The target, a bacterial Stage 0 sporulation protein A homolog, has the sequence: MRILIAEDDFACRKFLYKFLSLYGDCDITIDGIEAIDAYMIALDEEKPYDLICLDIMMPKMDGKKVLKAIRDIERQREIEESRRVKIIMTTALNDTTNVFDSFESGCEAYAAKPIDTDKFIKVMERLGLINKEG

The starting binder, a nanobody, has the sequence: QVQLQESGGGLVQPGGSLRLSCAASGSISSLNIIGWYRQAPGKQRELVAAIATFGFINYADSVKGRFTISRDNAKNTVYLQMNSLKPEDTAVYYCTAYSNAKKERYWGQGTQVTVSS

Co-folded model of the target and the binder:
């Protein structure tokens, strides 16, 4: 499994890297432009990401805009819905972001910081990224 | 195709409580996110609370600690428990949901909540 972590906060980024490296190969980006670039490079190399953990509040381009851009690229490249990358949005508890807009834009789940690893594992299982009880 | 029907609105004094219910005509487990918006006269609709199928719960800052969203999958119903109500909570409250499978947003007709002495 290839995982992209798009997170500008050092503590959260370090935690997610340590946690998610148990499940796959993790790449890190710290702003929204880097996240889109990494996504496109992986597509072009025919080794696309299976999961993106996408922080809403990032420099240069926020995670909601990144989400929309990635879904637009998938549509333009005619990627089958079953093969599209799974995107989990991460957000601070005090974030005023409208969660309905993100689901309408195509995210699979929302996770509050600090990340609850047990809940995050269940999300990945429900999304088919990892085997239940495996 | 999915129909959302609110109930439980009414008139209440400041500091009082109300419990809103949103009944869905289909299984609520098939909806990715369900929640409540409210709209006061002359204001834009705003998110109040939302609950997603993977257990994410989101509250507006203005209601944190006072409102609680929950769901009962067996009854196909989502609840909003509203405690310590203030005049600023006066609005029409709408149940709303989104389905990734259908790529559709659903809205209820709304229920009036009035907080006044």
């Amino acid at each position: 499994m290839r995982i992209l972590i798009a997170e500008d906060d050092f503590a959260c980024r370090k935690f997610l890297y340590k946690f998610l490296s148990l499940y796959g190969d993790c790449d890190i980006t710290i702003d929204g432009i880097e996240a889109i670039d990494a996504y496109m490079i992986a597509l072009d190399e025919e080794k696309p990401y299976d999961l993106i953990c996408l922080d809403i509040m990032m420099p240069k381009m926020d995670g909601k805009k990144v989400l929309k851009a990635i879904r637009d690229i998938e549509r333009q490249r005619e990627i089958e819905e079953s093969r599209r990358v799974k995107i989990i949005m991460t957000t601070a508890l005090n974030d005023t972001t409208n969660v309905f807009d993100s689901f309408e834009s195509g995210c699979e789940a929302y996770a509050a910081k600090p990340i609850d690893t047990d809940k995050f594992i269940k999300v990945m299982e429900r999304l088919g990224l990892i085997n239940k009880e495996g | 195709q999915v129909q959302l029907q609110e109930s439980g609105g009414g008139l209440v004094q400041p500091g009082g409580s109300l419990r809103l219910s949103c009944a869905a005509s289909g299984s609520i487990s098939s909806l990715n996110i369900i929640g409540w918006y409210r709209q006061a006269p002359g204001k834009q609709r705003e998110l109040v609370a939302a609950i997603a199928t993977f257990g994410f719960i989101n509250y507006a800052d203005s209601v944190k600690g006072r409102f609680t969203i929950s769901r009962d999958n067996a009854k196909n119903t989502v609840y909003l428990q509203m405690n310590s109500l203030k005049p600023e909570d006066t609005a029409v409250y709408y149940c709303t949901a989104y389905s990734n499978a259908k790529k559709e947003r659903y809205w209820g007709q709304g229920t009036q909540v009035t907080v006044s002495s």

Numbering runs sequentially along each chain and follows no antibody scheme. The site combines the hydrophobic helix residues V99, F100 and F103, the adjacent acidic E104, a strand spanning A109 to A112, and another helix bearing V123 and R126. All structures and effects on binding described here are computed predictions, not laboratory measurements.

The first candidate, Y98Q/N100R/R105K, alters CDR3, where Y98 rests on target F103 and E104, N100 grazes target F103 and C107, and R105 lies against target F100 while pairing with E104. The predicted call is far worse. No reliable pose emerges; losing the aromatic ring may matter, but the swaps cannot be separated.

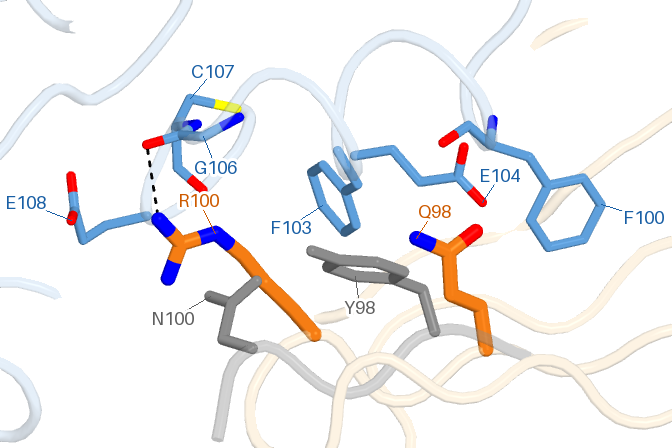
N100R and Y98Q near target F100, F103, E104 and C107, with old side chains gray, new ones orange and target residues blue. These views use one predicted model apiece and draw its polar contacts as dashes; the text counts only contacts that most of the models share.

In I33V/F54M/Y98W, the outgoing I33 touches target V99, F100 and F103, F54 touches target A109, V123, R126 and L127, and Y98 touches target F103 and E104. The combination makes for a better predicted binder and becomes the working design. V33 gives up target V99, M54 settles among target A109, A111, K119, F120 and V123, and W98 extends to target F100. A broader ring and a flexible methionine plausibly fit better, though the credit is shared.

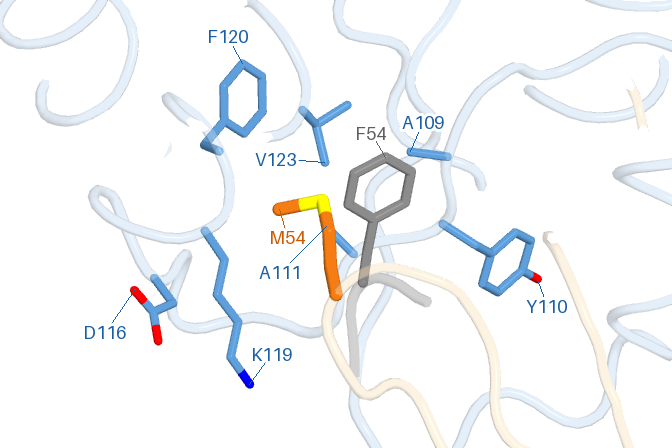
F54M near target A109, A111, K119, F120 and V123, with the old binder overlaid on the new pose.

T53W replaces a CDR2 threonine that only brushes target F103, A109, Y110 and R126. The candidate is expected to surpass the working design and is carried forward. W53 covers target F103, A109, V123, R126 and L127 and hydrogen bonds to the E108 backbone. This added burial probably outweighs the withdrawal of binder M54 from target A111, K119 and F120.

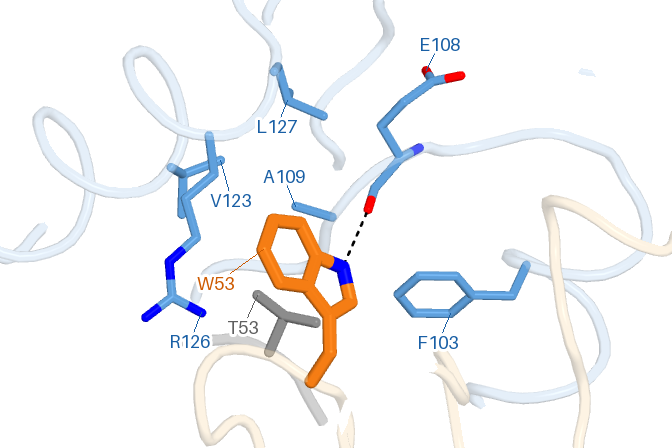
T53W with target F103, E108, A109, V123, R126 and L127.

I57T changes a CDR2 residue with no stable target contact. Its modelled effect on binding is a large reduction. T57 hardly reaches target A112, while binder Y37 and L47 lose target N98. The contacts do not readily explain so large a drop; isoleucine may support the loop's shape.

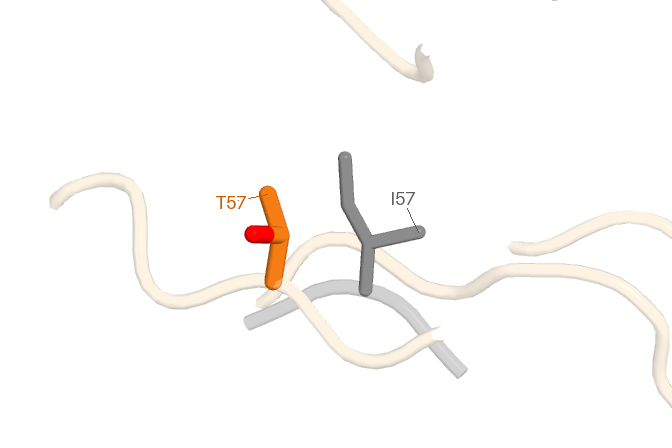
I57T, with no target residue close enough to draw.

F56V/R105F removes a CDR2 ring lying against target T91, V99, Y110 and A112, along with the arginine paired with target E104. Predicted binding deteriorates sharply. V56 keeps to the target strand but misses T91 and V99, and F105 retains packing without the salt bridge. Binder W53 also loses part of its footing. Either reduced bulk or lost charge could be responsible.

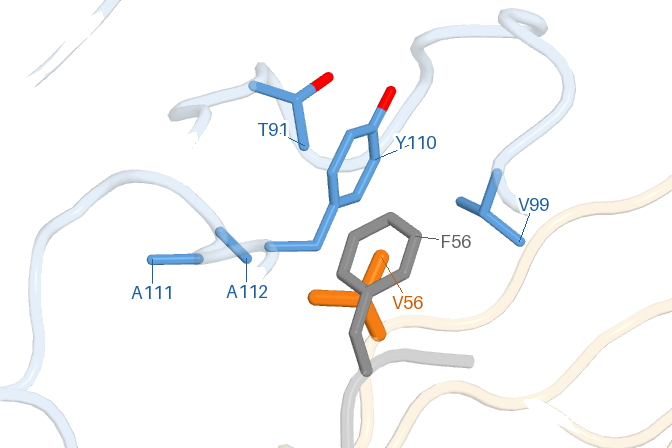
F56V with target T91, V99, Y110, A111 and A112.

N58V replaces a CDR2 asparagine that touches target V99 and hydrogen bonds to its backbone. Here, computed binding gets worse. Valine meets target T96 instead; its branched side chain may occupy awkward space while offering no hydrogen bond in return.

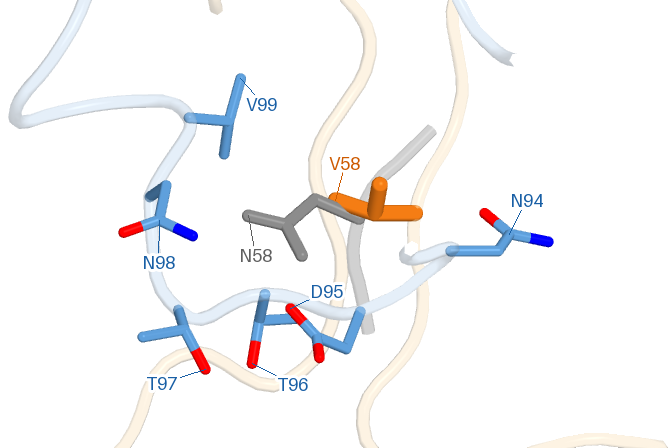
N58V beside the target segment from N94 to V99.

M54Y exchanges a CDR2 methionine that now lies against target K122, V123 and R126. The prediction is far worse. Y54 contacts target A109, Y110 and V123 and bonds to the Y110 backbone, but binder W53 loses target A109 and binder F56 loses target T91. The rigid ring may crowd its aromatic neighbours.

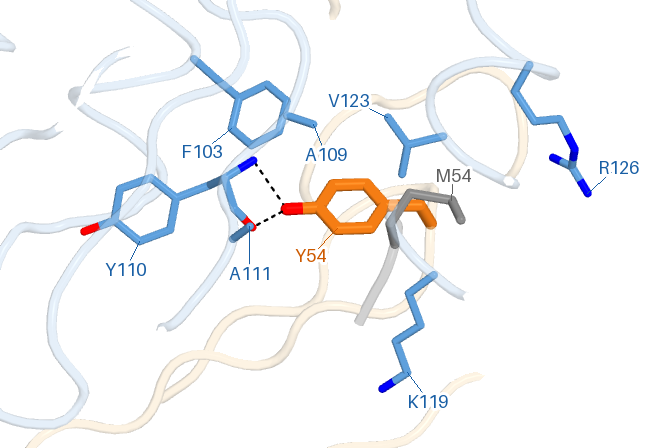
M54Y with target A109, Y110, V123 and R126.

G35I/W53D alters a CDR1 glycine at the edge of target F100 and the tryptophan spanning target F103, A109 and the V123 helix. It makes for a much worse binder in the model. I35 reaches target V99 and F100, and D53 forms a salt bridge with target R126, but the pose moves and binder Y37 leaves target F100. Both crowding and lost hydrophobic burial are plausible causes.

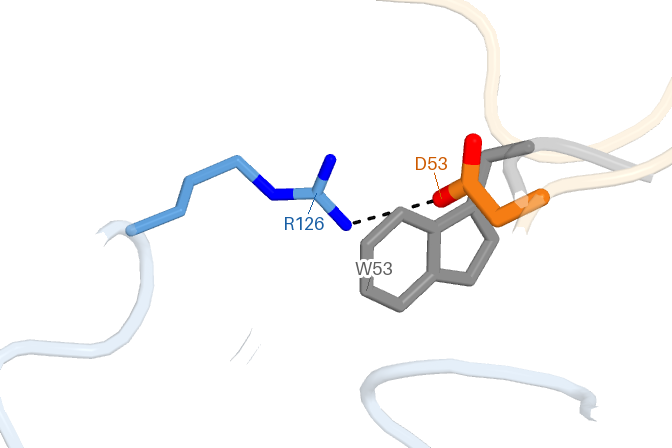
W53D near target R126, with the old binder overlaid on the new pose.

W98L replaces the CDR3 tryptophan that covers target F100, F103 and E104 and hydrogen bonds to the F103 backbone. The candidate is expected to fall short of the working design. Leucine touches the same residues without that bond, and the links from binder N100 to target C107 and binder K103 to target E81 disappear. The indole may therefore help position the whole loop.

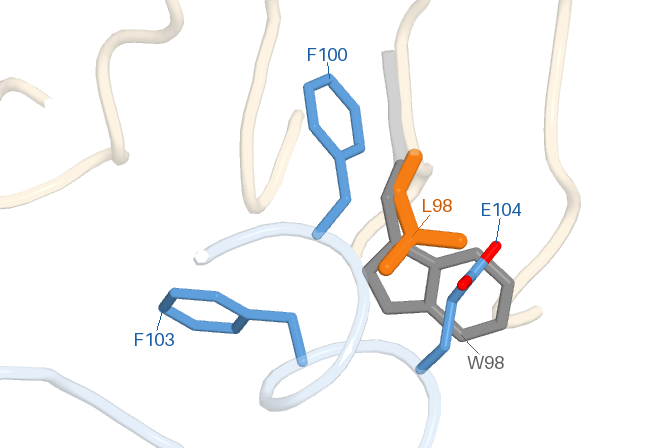
W98L with target F100, F103 and E104.

G35K/R105Y changes the glycine bordering target F100 and the arginine engaging target F100 and E104. The predicted effect is a large reduction in binding, with no dependable pose. A lysine beside a hydrophobic patch and the removal of a salt bridge could each contribute.

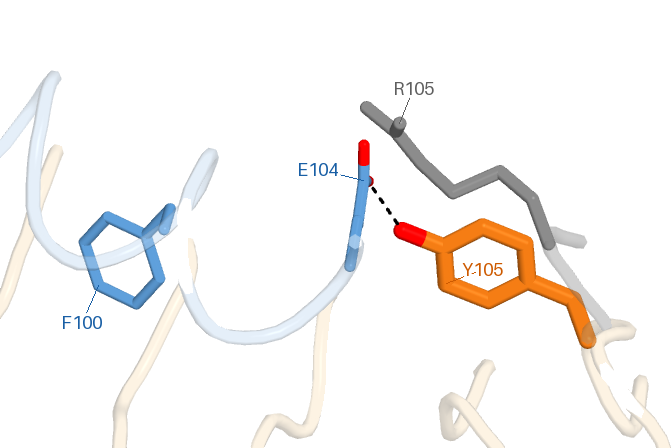
R105Y with target F100 and E104.

W53T/N58G removes both the broadly packed tryptophan, bonded to the target E108 backbone, and the asparagine bonded to target V99. Predicted binding improves, and this becomes the working design. T53 and G58 make only glancing contact, but binder V33 regains target V99, and framework L47 packs against target T96 and bonds to it through its own backbone. Binder Y37 and L47 release target N98. Glycine may permit a different, closer seating; because tryptophan earlier beat threonine, N58G is the likelier contributor, although it is not tested alone.

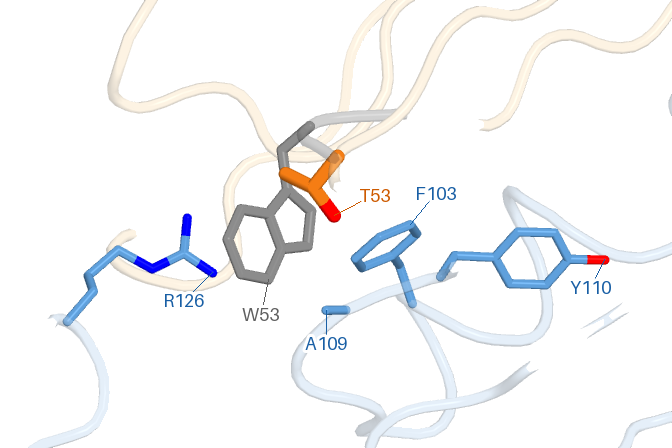
W53T near target F103, A109, Y110 and R126, with the old binder overlaid on the new pose.

N100Y replaces the CDR3 asparagine that hydrogen bonds to the backbone of target C107. With this swap, modelled binding gets much worse. Tyrosine leans on target E108, apparently a poor substitute for a short, well-placed polar contact.

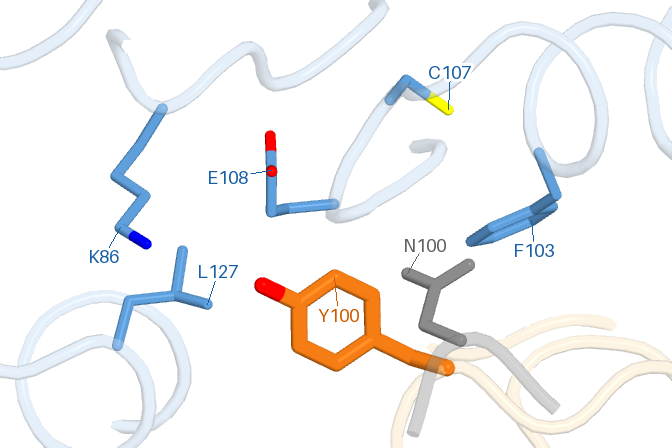
N100Y with target K86, F103, C107 and E108.

V33Y/W98H/R105L alters a valine on target V99, F100 and F103, the tryptophan on the same helix, and the partner of target E104. The computed call is far worse. No pose is trustworthy enough to interpret, though crowding at binder 33, a smaller ring at 98 and lost charge at 105 are all possible causes.

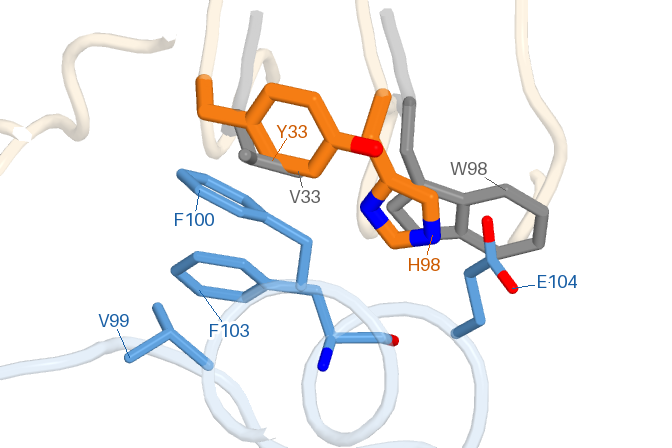
V33Y and W98H with target V99, F100, F103 and E104.

A52M/W98K/R105F changes an alanine against target F103, together with the tryptophan and arginine over target F100 and E104. It makes for a far worse predicted binder. The placement is again uncertain, so disrupted packing around the target's phenylalanines remains only an inference.

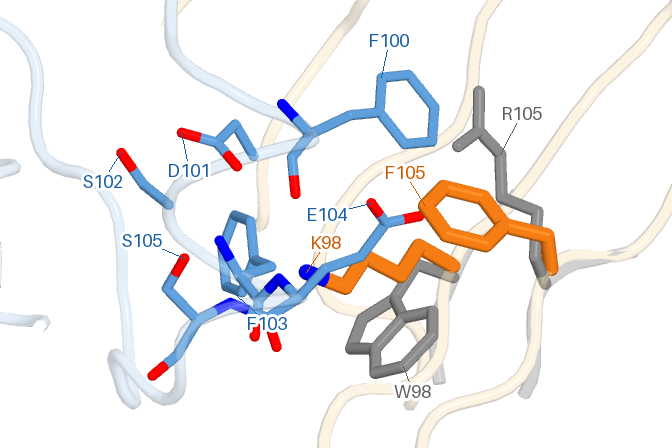
W98K and R105F near target F100, F103 and E104, with the candidate overlaid on the earlier pose.

A50G/F56I trims an alanine skirting target T96, V99 and F100 and replaces the ring on target T91, V99 and Y110. The candidate is expected to fall well short of the working design. It has no convincing pose, but, like the candidate carrying F56V, it is consistent with a need for the ring.

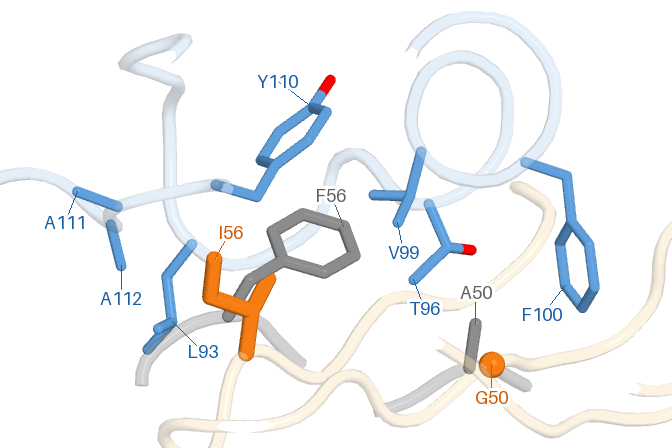
F56I and A50G with target T96, V99, F100 and Y110.

Y59S/N100D alters a tyrosine joined backbone to backbone with target N94 and the asparagine bonded to target C107. The computed effect is a large loss of binding. S59 scarcely meets target N94, binder K64 loses its packing there, and D100 sits near the acidic target E81. Charge repulsion and a looser hold on the target loop may both contribute.

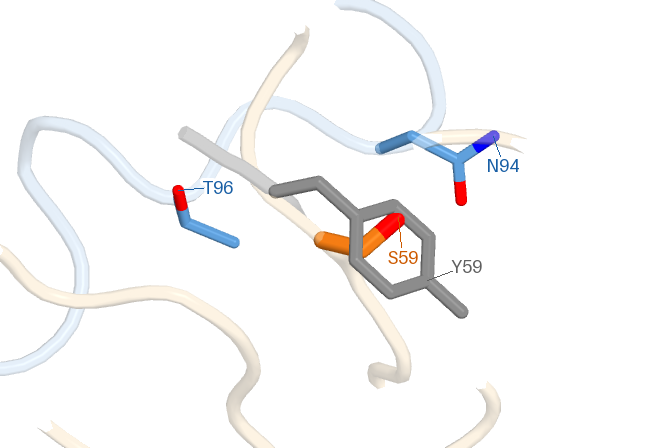
Y59S with target N94 and T96.

G58L/Y59D replaces the glycine skimming target N94, D95 and T96 and the tyrosine bonded to target N94. Predicted binding deteriorates greatly. L58 reaches target V99 and Y110, but the binder shifts, D59 lacks the backbone bond, and M54 leaves target I88 and A109. The new packing seems to come at the expense of the overall fit.

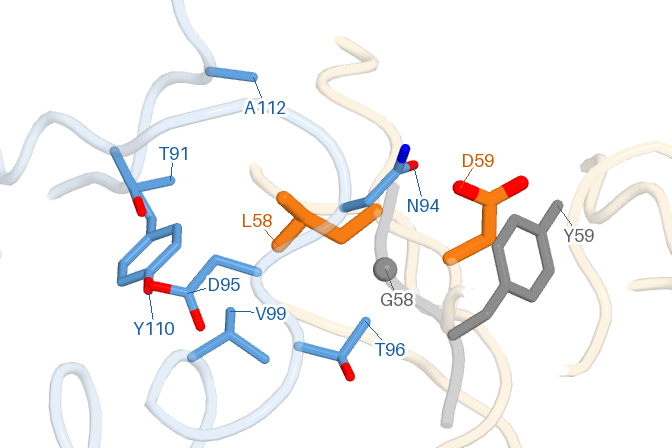
G58L and Y59D with target N94, T96, V99 and Y110.

G35L/A50P enlarges small residues that lie at the fringe of target F100. For this pair, modelled binding gets much worse. L35 meets target F100 and P50 meets target T96 and V99, yet binder V33 loses target V99 and F100, and binder L47 loses its bond to target T96. The added bulk probably displaces existing contacts, and proline may also strain the backbone.

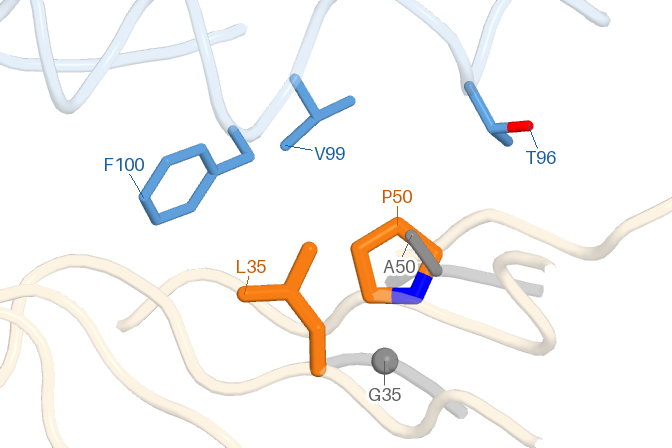
A50P and G35L with target T96, V99 and F100.

The best design overall carries I33V/F54M/N58G/Y98W, with position 53 back at threonine. It has a confidently modelled interface and is predicted to bind far better than the start. Its sequence is: QVQLQESGGGLVQPGGSLRLSCAASGSISSLNVIGWYRQAPGKQRELVAAIATMGFIGYADSVKGRFTISRDNAKNTVYLQMNSLKPEDTAVYYCTAWSNAKKERYWGQGTQVTVSS

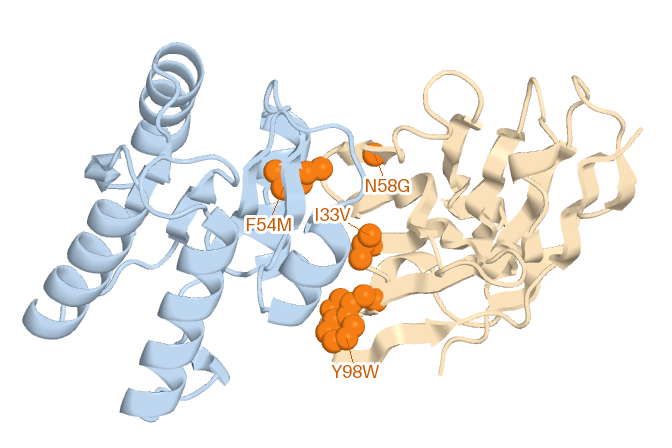
The final complex, with the target pale blue, the binder pale orange and side chains that differ from the start as orange spheres.

The predictions favor a binder that encloses target V99, F100 and F103 with compact side chains at 33 and 52 and a large aromatic at 98, where tryptophan outperforms leucine. Along the target strand, they favor phenylalanine at binder 56 and a flexible methionine over tyrosine at 54. Tryptophan at binder 53 helps alongside N58, but T53 with G58 does better still. Polar contacts frame this core: binder N100 with the target C107 backbone, binder K103 and R105 with target E81 and E104, and binder L47, Y59 and K64 with the target loop at N94 and T96.

The predictions disfavor threonine at binder 57, valine at 58 and tyrosine at 100. On the weaker evidence of combined swaps, they also disfavor bulk at 35, smaller aliphatic residues at 56, replacement of Y59 or R105, and negative charge near target E81. Throughout, a new contact tends to be favored only when the surrounding fit can accommodate it.